# Nanobody variants against a bacterial winged helix protein

The target is a bacterial winged helix DNA-binding domain-containing protein, and the binder is a nanobody (VHH). Every structure here is predicted, and every binding outcome is inferred from those structures rather than measured.

Target sequence: MTPDGFDELIHPSTRLSLMATLAAADWAEFAYLKEQLGLSDSALSKQLSTLEDAGYLTTDRQATGRRRTVRAQLTDRGRNAFAGHMAALQAIVAQSLAK

Starting design: QLQLQESGPGLVKPSETLSLTCTVSGGSVSDPYYIWGWIRQPPGKGLEWIGHIILNHSTSYNPSLENRVTISVDTSKNQFSLKLSSVTAADTAVYYCARWRIFLEDGSGAVEVYRGQGTLVTVSS

Structure prediction before any mutation:
């Protein structure tokens, strides 16, 4: 029985890692996320699009000096969904001890 | 085959920090399918969840302990650790490191738990 807050979109390891990385920060650049997660450009773009379509993050283009960068940031909905998922995992772990 | 081995001092003075290490062999502490953490059993009492870590950095702690507990991972040594600060006699217990796996498919959220042999830590004034 899956606890309330368990989020099937977040649970796959790549998206879980992406959400956890963004939850620890105010925002992150695409290049940083790519390096931290070990993803290709296309794989990271697909993961960001999936989470953005769900309303969990936004992406933005920033001009810093002569560089153009993409940065990602969790929305409030995304932060709440991640926290809910982590709480659901905690509940599953706690239930395993009740036996 | 997977083995989890607790190590650290068996005796800690009150107000000091309890520090334990779990060495993982036969598996990787970095495997994203697993949750790693610590539980304890005080004398004559049931098991108490202390906390766990996912993805080498996302931690969750028992609210009754969270001001005093830190769990961390050293991927280079394939280890994870527990630090519990400001200990009292109430922290005397057998401490276990543990691994959880949560099954999703057709899975009703079934969970597998593997825990180490345990190590007694006594807090003595």
């Amino acid at each position: 029985m899956t606890p309330d807050g368990f989020d099937e979109l977040i649970h796959p390891s790549t998206r879980l890692s992406l959400m956890a990385t963004l939850a620890a920060a105010d925002w992150a650049e695409f290049a940083y996320l790519k390096e931290q997660l070990g993803l290709s450009d296309s794989a990271l773009s697909k993961q960001l699009s999936t989470l953005e379509d769900a309303g969990y993050l936004t992406t933005d283009r920033q001009a810093t000096g002569r560089r153009r960068t993409v940065r990602a940031q969790l929305t409030d909905r995304g932060r709440n969904a991640f926290a809910g998922h982590m709480a659901a995992l905690q509940a599953i772990v706690a239930q395993s001890l009740a036996k | 085959q997977l083995q989890l081995q607790e190590s650290g001092p068996g005796l800690v003075k009150p107000s000091e920090t309890l520090s334990l290490t779990c060495t993982v062999s036969g598996g990787s502490v970095s495997d994203p399918y697993y949750i790693w953490g610590w539980i304890r059993q005080p004398p004559g009492k049931g098991l108490e969840w202390i906390g766990h870590i996912i993805l080498n950095h996302s931690t969750s702690y028992n609210p009754s302990l969270e001001n005093r507990v830190t769990i961390s991972v050293d991927t280079s040594k394939n280890q994870f650790s527990l630090k519990l600060s400001s200990v009292t006699a109430a922290d005397t217990a057998v401490y276990y490191c543990a691994r959880w796996r949560i099954f999703l498919e057709d899975g009703s959220g079934a969970v597998e738990v593997y825990r180490g042999q345990g190590t007694l830590v006594t807090v003595s004034s």

Numbering runs sequentially along each chain, without an antibody scheme, and residues belong to the binder unless marked as the target's.

The starting design sits against a largely helical, nonpolar surface. Framework I39 and W49, CDR1 I35, and CDR2 H52 and I54 cover the target from M86 to L97. CDR3 adds W100, I102 and V111 there, with W100 hydrogen bonding to target S96. P32, L55 and H57 follow the target helix from S13 to A20, while L104 reaches target loop residues F6 and H11. Each round modifies the best design so far, called the incumbent.

Round 1. The changes are S to L at position 60, Y to F at position 61 and S to H at position 108, and together they are predicted to weaken binding. In the incumbent, S60 and Y61 graze target Q90, and S108 grazes target M1 and T2. The variant cannot be placed reliably, and these faint contacts do not explain the loss. The starting design stays.

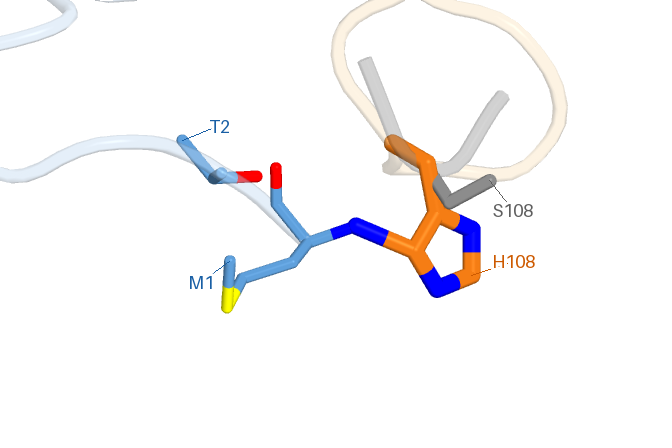
S to H at position 108 near target M1 and T2, with the old side chain gray, the new one orange and target residues blue. Here and below, any dashes link polar atoms that lie close in one sampled model; the description keeps to bonds found in a majority of the models.

Round 2. Changing I to E at position 35 and G to D at position 109 is expected to reduce affinity. I35 rests on target V93, while G109 lightly meets target M1, T2 and I92. No dependable pose emerges, but burying carboxylates against these mostly nonpolar residues would plausibly be costly. Neither change is kept.

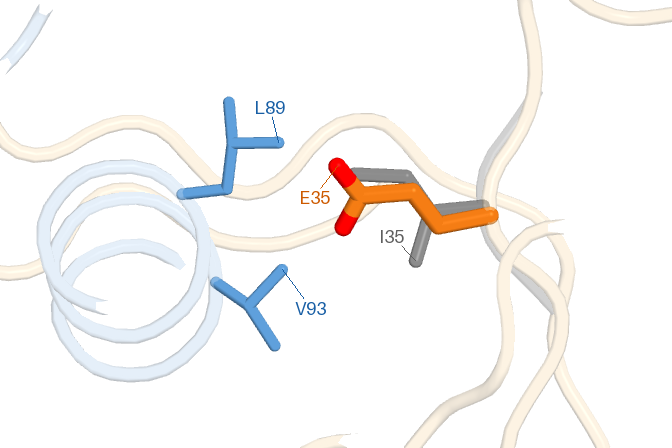
I to E at position 35 near target L89 and V93, with the variant overlaid on the earlier pose.

Round 3. P to L at position 32, I to F at position 35 and V to I at position 111 are jointly predicted to weaken binding. The original residues lie against target S13, target V93, and target I92 and S96, respectively. Every replacement is larger, so crowding is possible, although the variant's placement is too uncertain to show it. The incumbent stands.

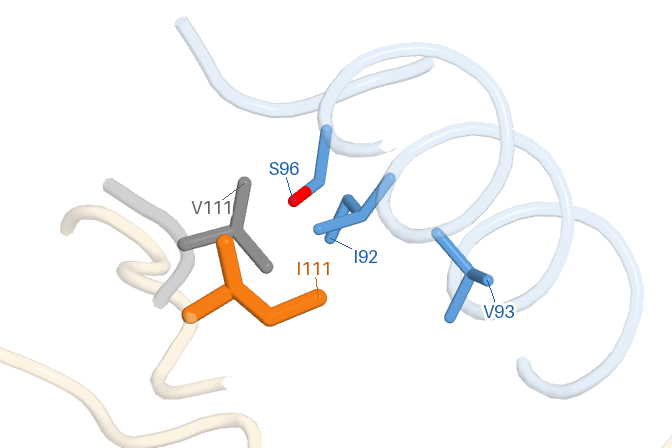
V to I at position 111 beside target I92, V93 and S96.

Round 4. Pairing P to G at position 32 with G to V at position 109 is predicted to strengthen binding greatly. V109 packs against target P3, F6 and I92, where glycine offers no side chain, while G32 only skims target S13. Elsewhere, W49 gains target A94, S60 gains target Q90 and I102 gains target H11, though I35 loses target V93. Filling a hydrophobic patch with valine is a likely contributor, but its effect cannot be separated from removing the proline. Both changes carry forward.

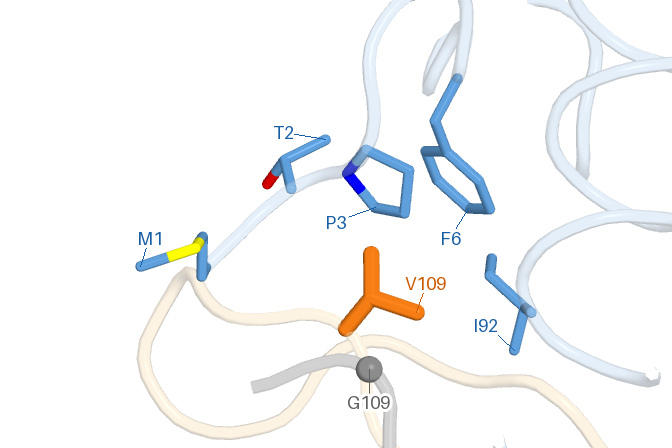
G to V at position 109 among target M1, T2, P3, F6 and I92.

Round 5. With Y to D at position 33 and V to I at position 113, affinity is expected to be enhanced. D33 turns a glancing contact with target S13 into a hydrogen bond, a natural pairing of carboxylate and hydroxyl. I113 brushes target L97 as well as S96. I35 also recovers target V93, and V109 forms a backbone hydrogen bond with target M1. Any of these could contribute, and the variant becomes the incumbent.

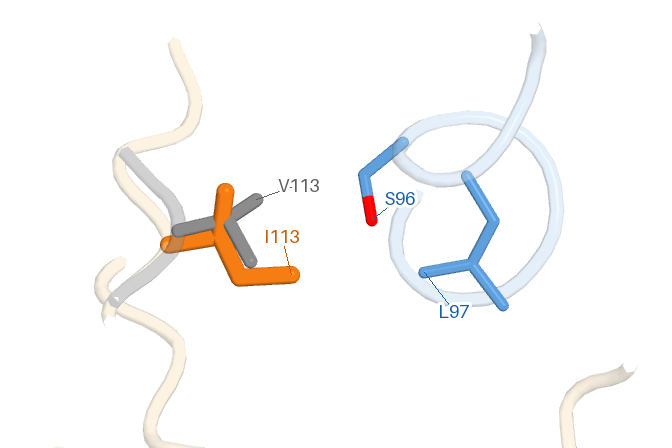
V to I at position 113 beside target S96 and L97.

Round 6. This variant carries I to K at position 35, S to Y at position 60 and I to Q at position 113, and binding is predicted to weaken sharply. Beforehand, I35 sits on target V93, S60 meets target Q90, and I113 skims target S96 and L97. The new contacts are uncertain, but a charge facing valine and a bulky ring replacing serine are both plausible liabilities. All three changes are dropped.

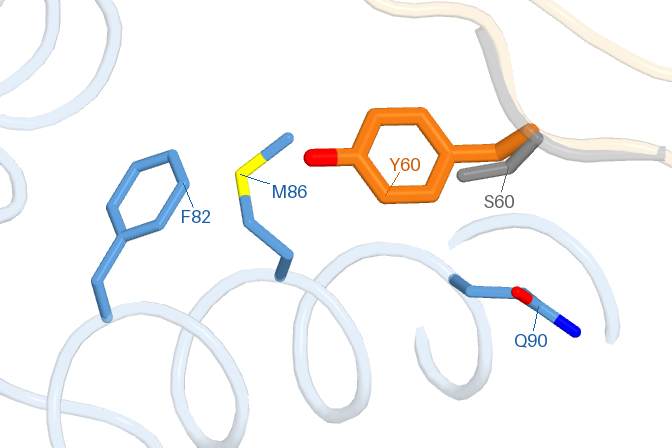
S to Y at position 60 near target F82, M86 and Q90, superimposed on the earlier pose.

Round 7. I to P at position 35 and L to R at position 55 are expected to reduce affinity greatly. The pair replaces the side chains covering target V93 and target L16 and S17, and yields no trustworthy pose. Proline may distort the backbone, while arginine brings charge to a leucine-to-leucine contact. The incumbent remains.

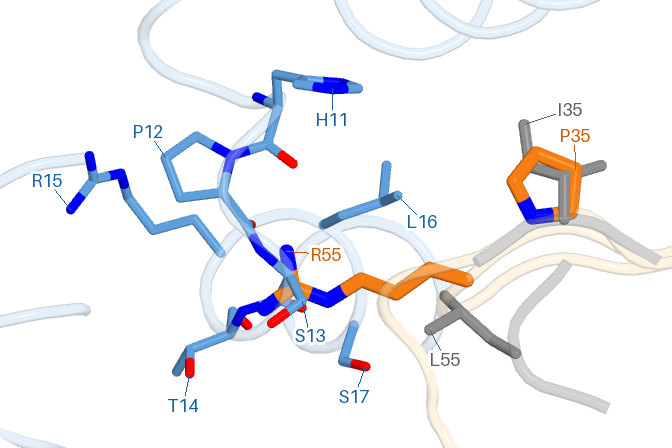
L to R at position 55 and I to P at position 35, overlaid on the earlier pose, with target H11 through S17.

Round 8. Combining W to R at position 100 with V to L at position 109 is predicted to weaken binding severely. W100 supplies both a nonpolar face for target V93 and a hydrogen bond to target S96, while V109 nestles among target T2, P3, F6 and I92. Arginine may replace that face poorly, or leucine may fit badly, but the modelled complex is too uncertain to say. Neither is retained.

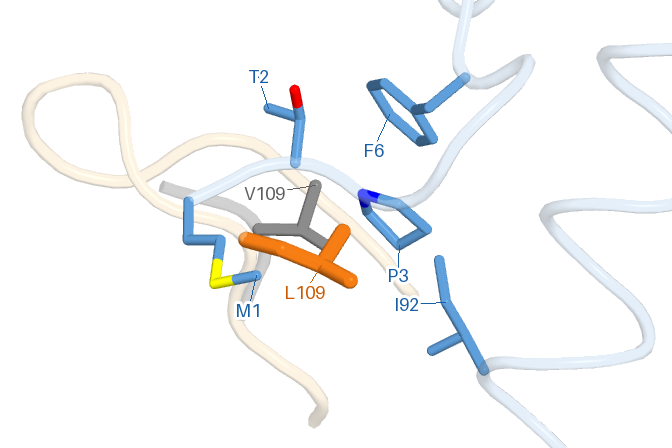
V to L at position 109, placed on the earlier pose, near target M1, T2, P3, F6 and I92.

Round 9. S to L at position 58, F to Y at position 103 and G to H at position 107 are together expected to enhance affinity. Where S58 hardly reaches target M86, L58 packs against target A20, F82 and M86, a nonpolar cluster well suited to leucine. H107 gains a backbone-to-backbone hydrogen bond with target M1, and position 103 keeps its faint contact with target H11. The added packing is an attractive explanation, though it is not isolated. All three changes enter the incumbent.

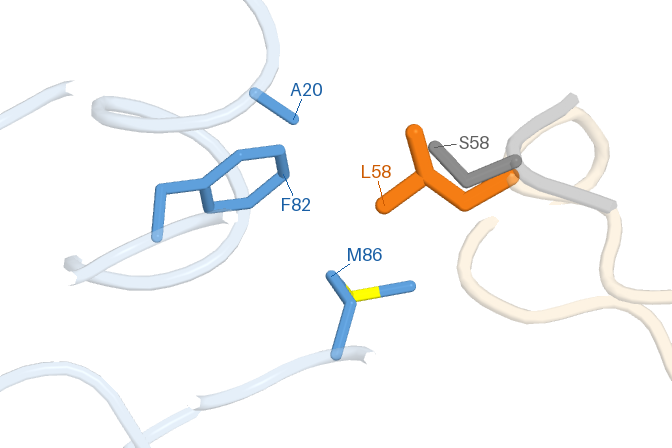
S to L at position 58 beside target A20, F82 and M86.

Round 10. H to R at position 57, S to A at position 60 and S to E at position 108 leave predicted binding about the same. R57 settles against target A20 and hydrogen bonds to its backbone, and A60 sits more snugly on target Q90. Meanwhile, positions 107, 108 and 109 lose their hydrogen bonds to target M1. Gains and losses may cancel, and the incumbent stays.

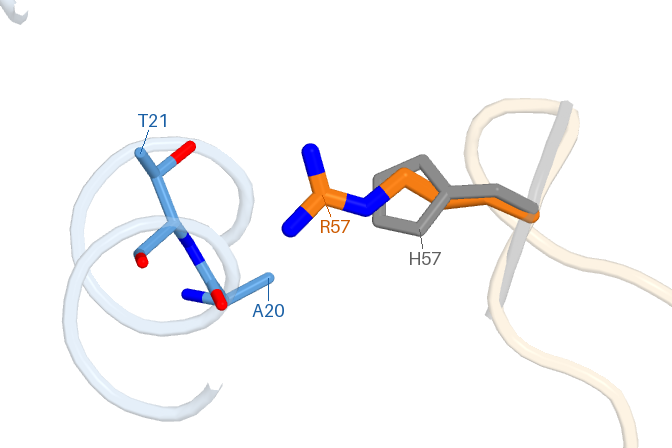
H to R at position 57 near target A20 and T21.

Round 11. After D to G at position 106 and A to V at position 110, expected affinity is essentially unchanged. Neither position touches the target consistently, before or after. S108 and V109 lose their hydrogen bonds to target M1, suggesting that these bonds contribute little. The changes are not adopted.

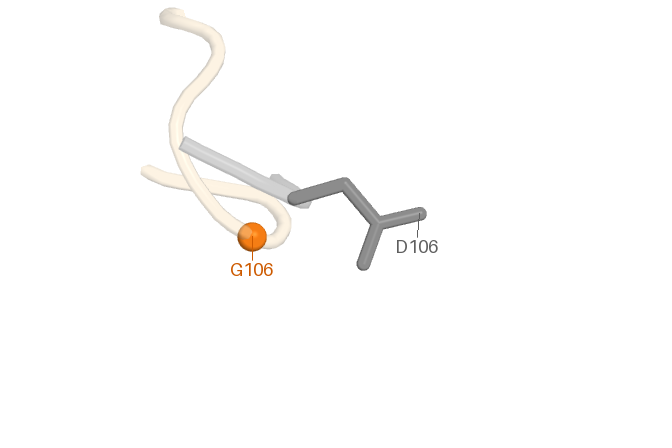
D to G at position 106, with no target residue near enough to draw.

Round 12. The changes H to I at position 57, H to G at position 107 and I to F at position 113 make little difference to predicted binding. Position 57 gives up a light touch on target A20, and position 107 loses its backbone bond to target M1. F113 makes fuller contact with target L97, which may compensate. The incumbent holds.

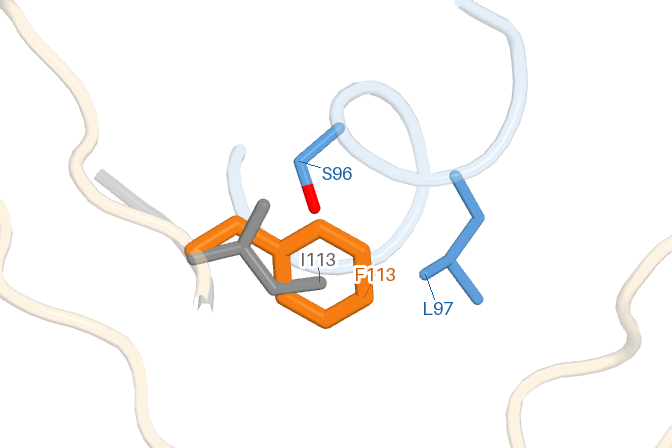
I to F at position 113 beside target S96 and L97.

Round 13. G to L at position 32 with W to V at position 100 is expected to leave affinity roughly level. L32 only grazes target S13 and S17. V100 gives up tryptophan's contacts with target V93 and S96 but meets target L97. I54 and I113 gain packing, while W49, L55 and L58 each lose some. Tryptophan therefore seems replaceable in this setting, perhaps because nonpolar packing redistributes. The incumbent is kept.

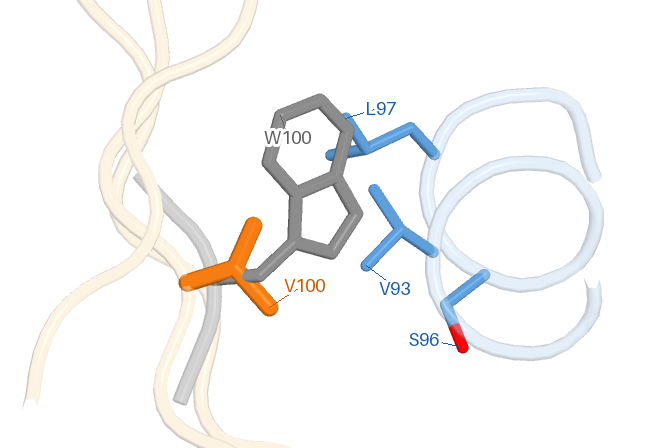
W to V at position 100 near target V93, S96 and L97.

Round 14. D to T at position 33, I to W at position 35 and S to T at position 108 are predicted to weaken binding greatly. T33 loses what is by now only a faint contact with target S13, and T108 preserves the hydrogen bond to target M1. W35 reaches target L89 as well as V93, but H52 comes away from target Q90 and V93, and target L16 passes from L55 to L58. The large ring may gain its contact by displacing neighbours. The variant is set aside.

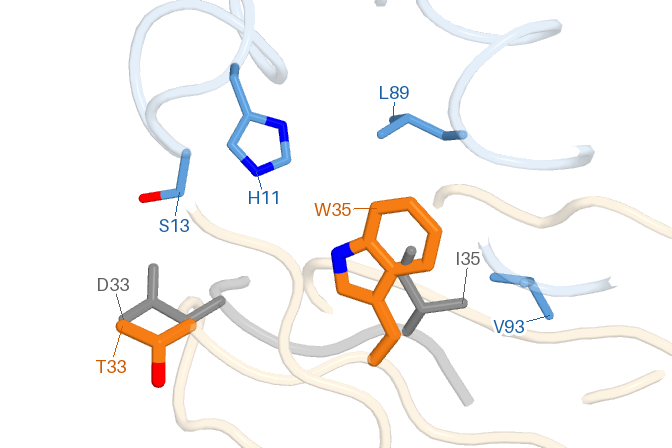
I to W at position 35 and D to T at position 33, with target H11, S13, L89 and V93.

Round 15. Changing W to D at position 100, I to V at position 102 and L to Y at position 104 is expected to reduce affinity. V102 keeps its partners and adds target F6, while Y104 stays on target F6 and E8. D100 loses the hydrogen bond to target S96 and holds a charge against target V93, a plausible cost. Elsewhere, W49 trades target V93 for L97, V111 leaves target I92, and S108 loses its bond to target M1. Nothing carries forward.

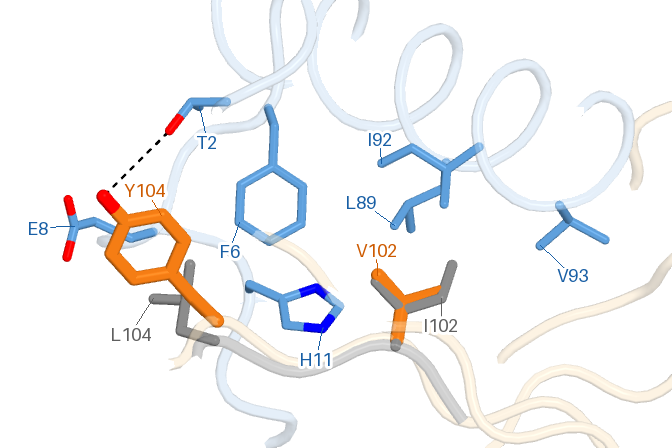
I to V at position 102 and L to Y at position 104, with target residues including F6, E8, H11, L89 and I92.

Round 16. With W to P at position 100 and S to F at position 108, binding is predicted to weaken sharply. P100 still meets target V93, but the hydrogen bond to target S96 disappears, as do those from positions 108 and 109 to target M1. W49 and I113 gain packing on target L97. Since the same bonds are lost harmlessly in other rounds, the contacts explain little; proline may instead strain CDR3. The incumbent stands.

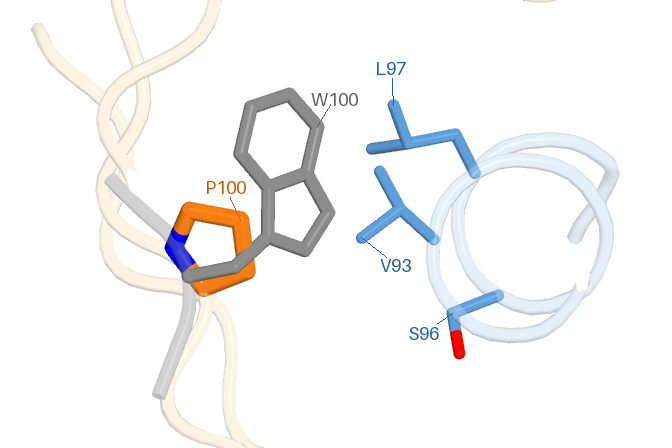
W to P at position 100 beside target V93, S96 and L97.

Round 17. S to P at position 60, H to G at position 107 and S to R at position 108 are expected to reduce affinity. P60 closes onto target Q90, but L58 loses target A20, and positions 107 to 109 lose their hydrogen bonds to target M1. Each loss is tolerated elsewhere, so their combination, or proline's backbone restriction, may be responsible. None of the changes is kept.

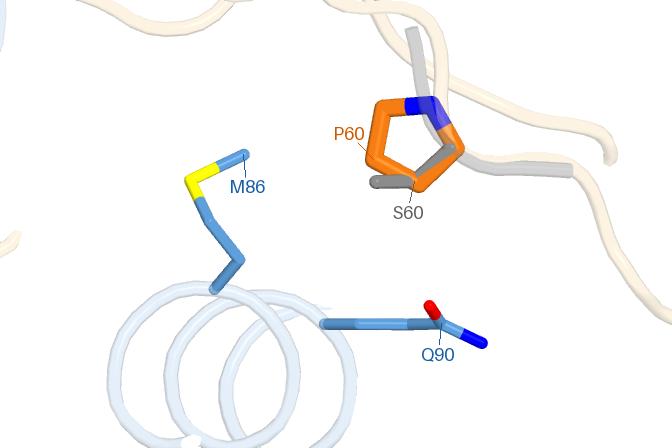
S to P at position 60 near target M86 and Q90.

Round 18. S to R at position 60 and I to V at position 113 have no clear effect on predicted binding. R60 lies along target M86 and Q90, which serine only skims, while V113 loses a light contact with target L97. Position 60 apparently accommodates a long, flexible side chain, though the pair brings no net gain. The incumbent remains.

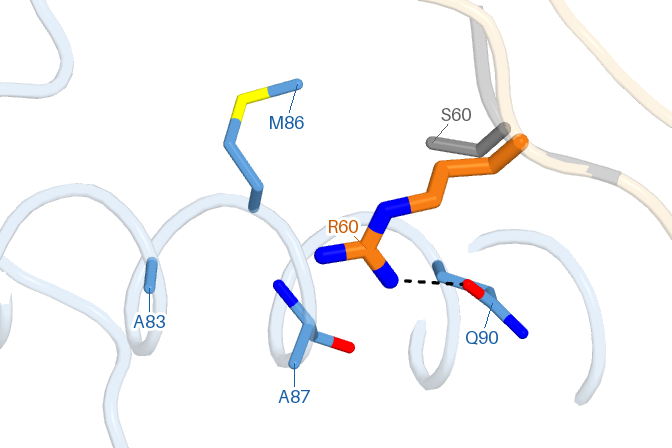
S to R at position 60 among target A83, M86, A87 and Q90.

The best design overall comes from round 9 and is predicted to bind far more strongly than the start. It carries G32 and V109 from round 4, D33 and I113 from round 5, and L58, Y103 and H107 from round 9.

Final design: QLQLQESGPGLVKPSETLSLTCTVSGGSVSDGDYIWGWIRQPPGKGLEWIGHIILNHLTSYNPSLENRVTISVDTSKNQFSLKLSSVTAADTAVYYCARWRIYLEDHSVAVEIYRGQGTLVTVSS

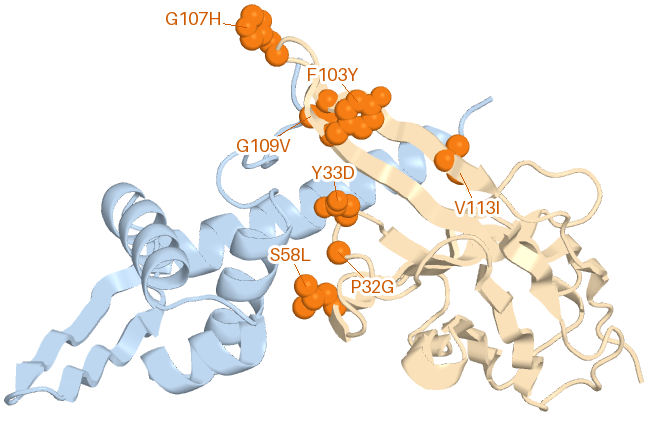
The final complex, with the target pale blue, the binder pale orange and side chains that differ from the start as orange spheres.

For this target, the predictions favor well-fitted nonpolar side chains, although no change is tested alone. I35, I39, L47, W49, H52, W100, I102 and V111 cover the target helix from L89 to L97. L55 covers target L16 and S17, and L104 meets target F6 and E8. The favored combinations add valine at position 109 near target P3 and F6, and leucine at position 58 against target A20, F82 and M86. Positions 57, 106, 110 and 113 show some latitude, and hydrogen bonds to target M1 appear dispensable.

The predictions also favor keeping isoleucine at position 35, since every variant with a charge, an aromatic ring or proline there fares worse. Position 100 appears to need a hydrophobic side chain such as tryptophan or valine. The choices to avoid are charges against nonpolar patches at positions 35, 55, 100 and 109, proline at positions 35, 60 and 100, and extra bulk that costs neighbouring residues their packing.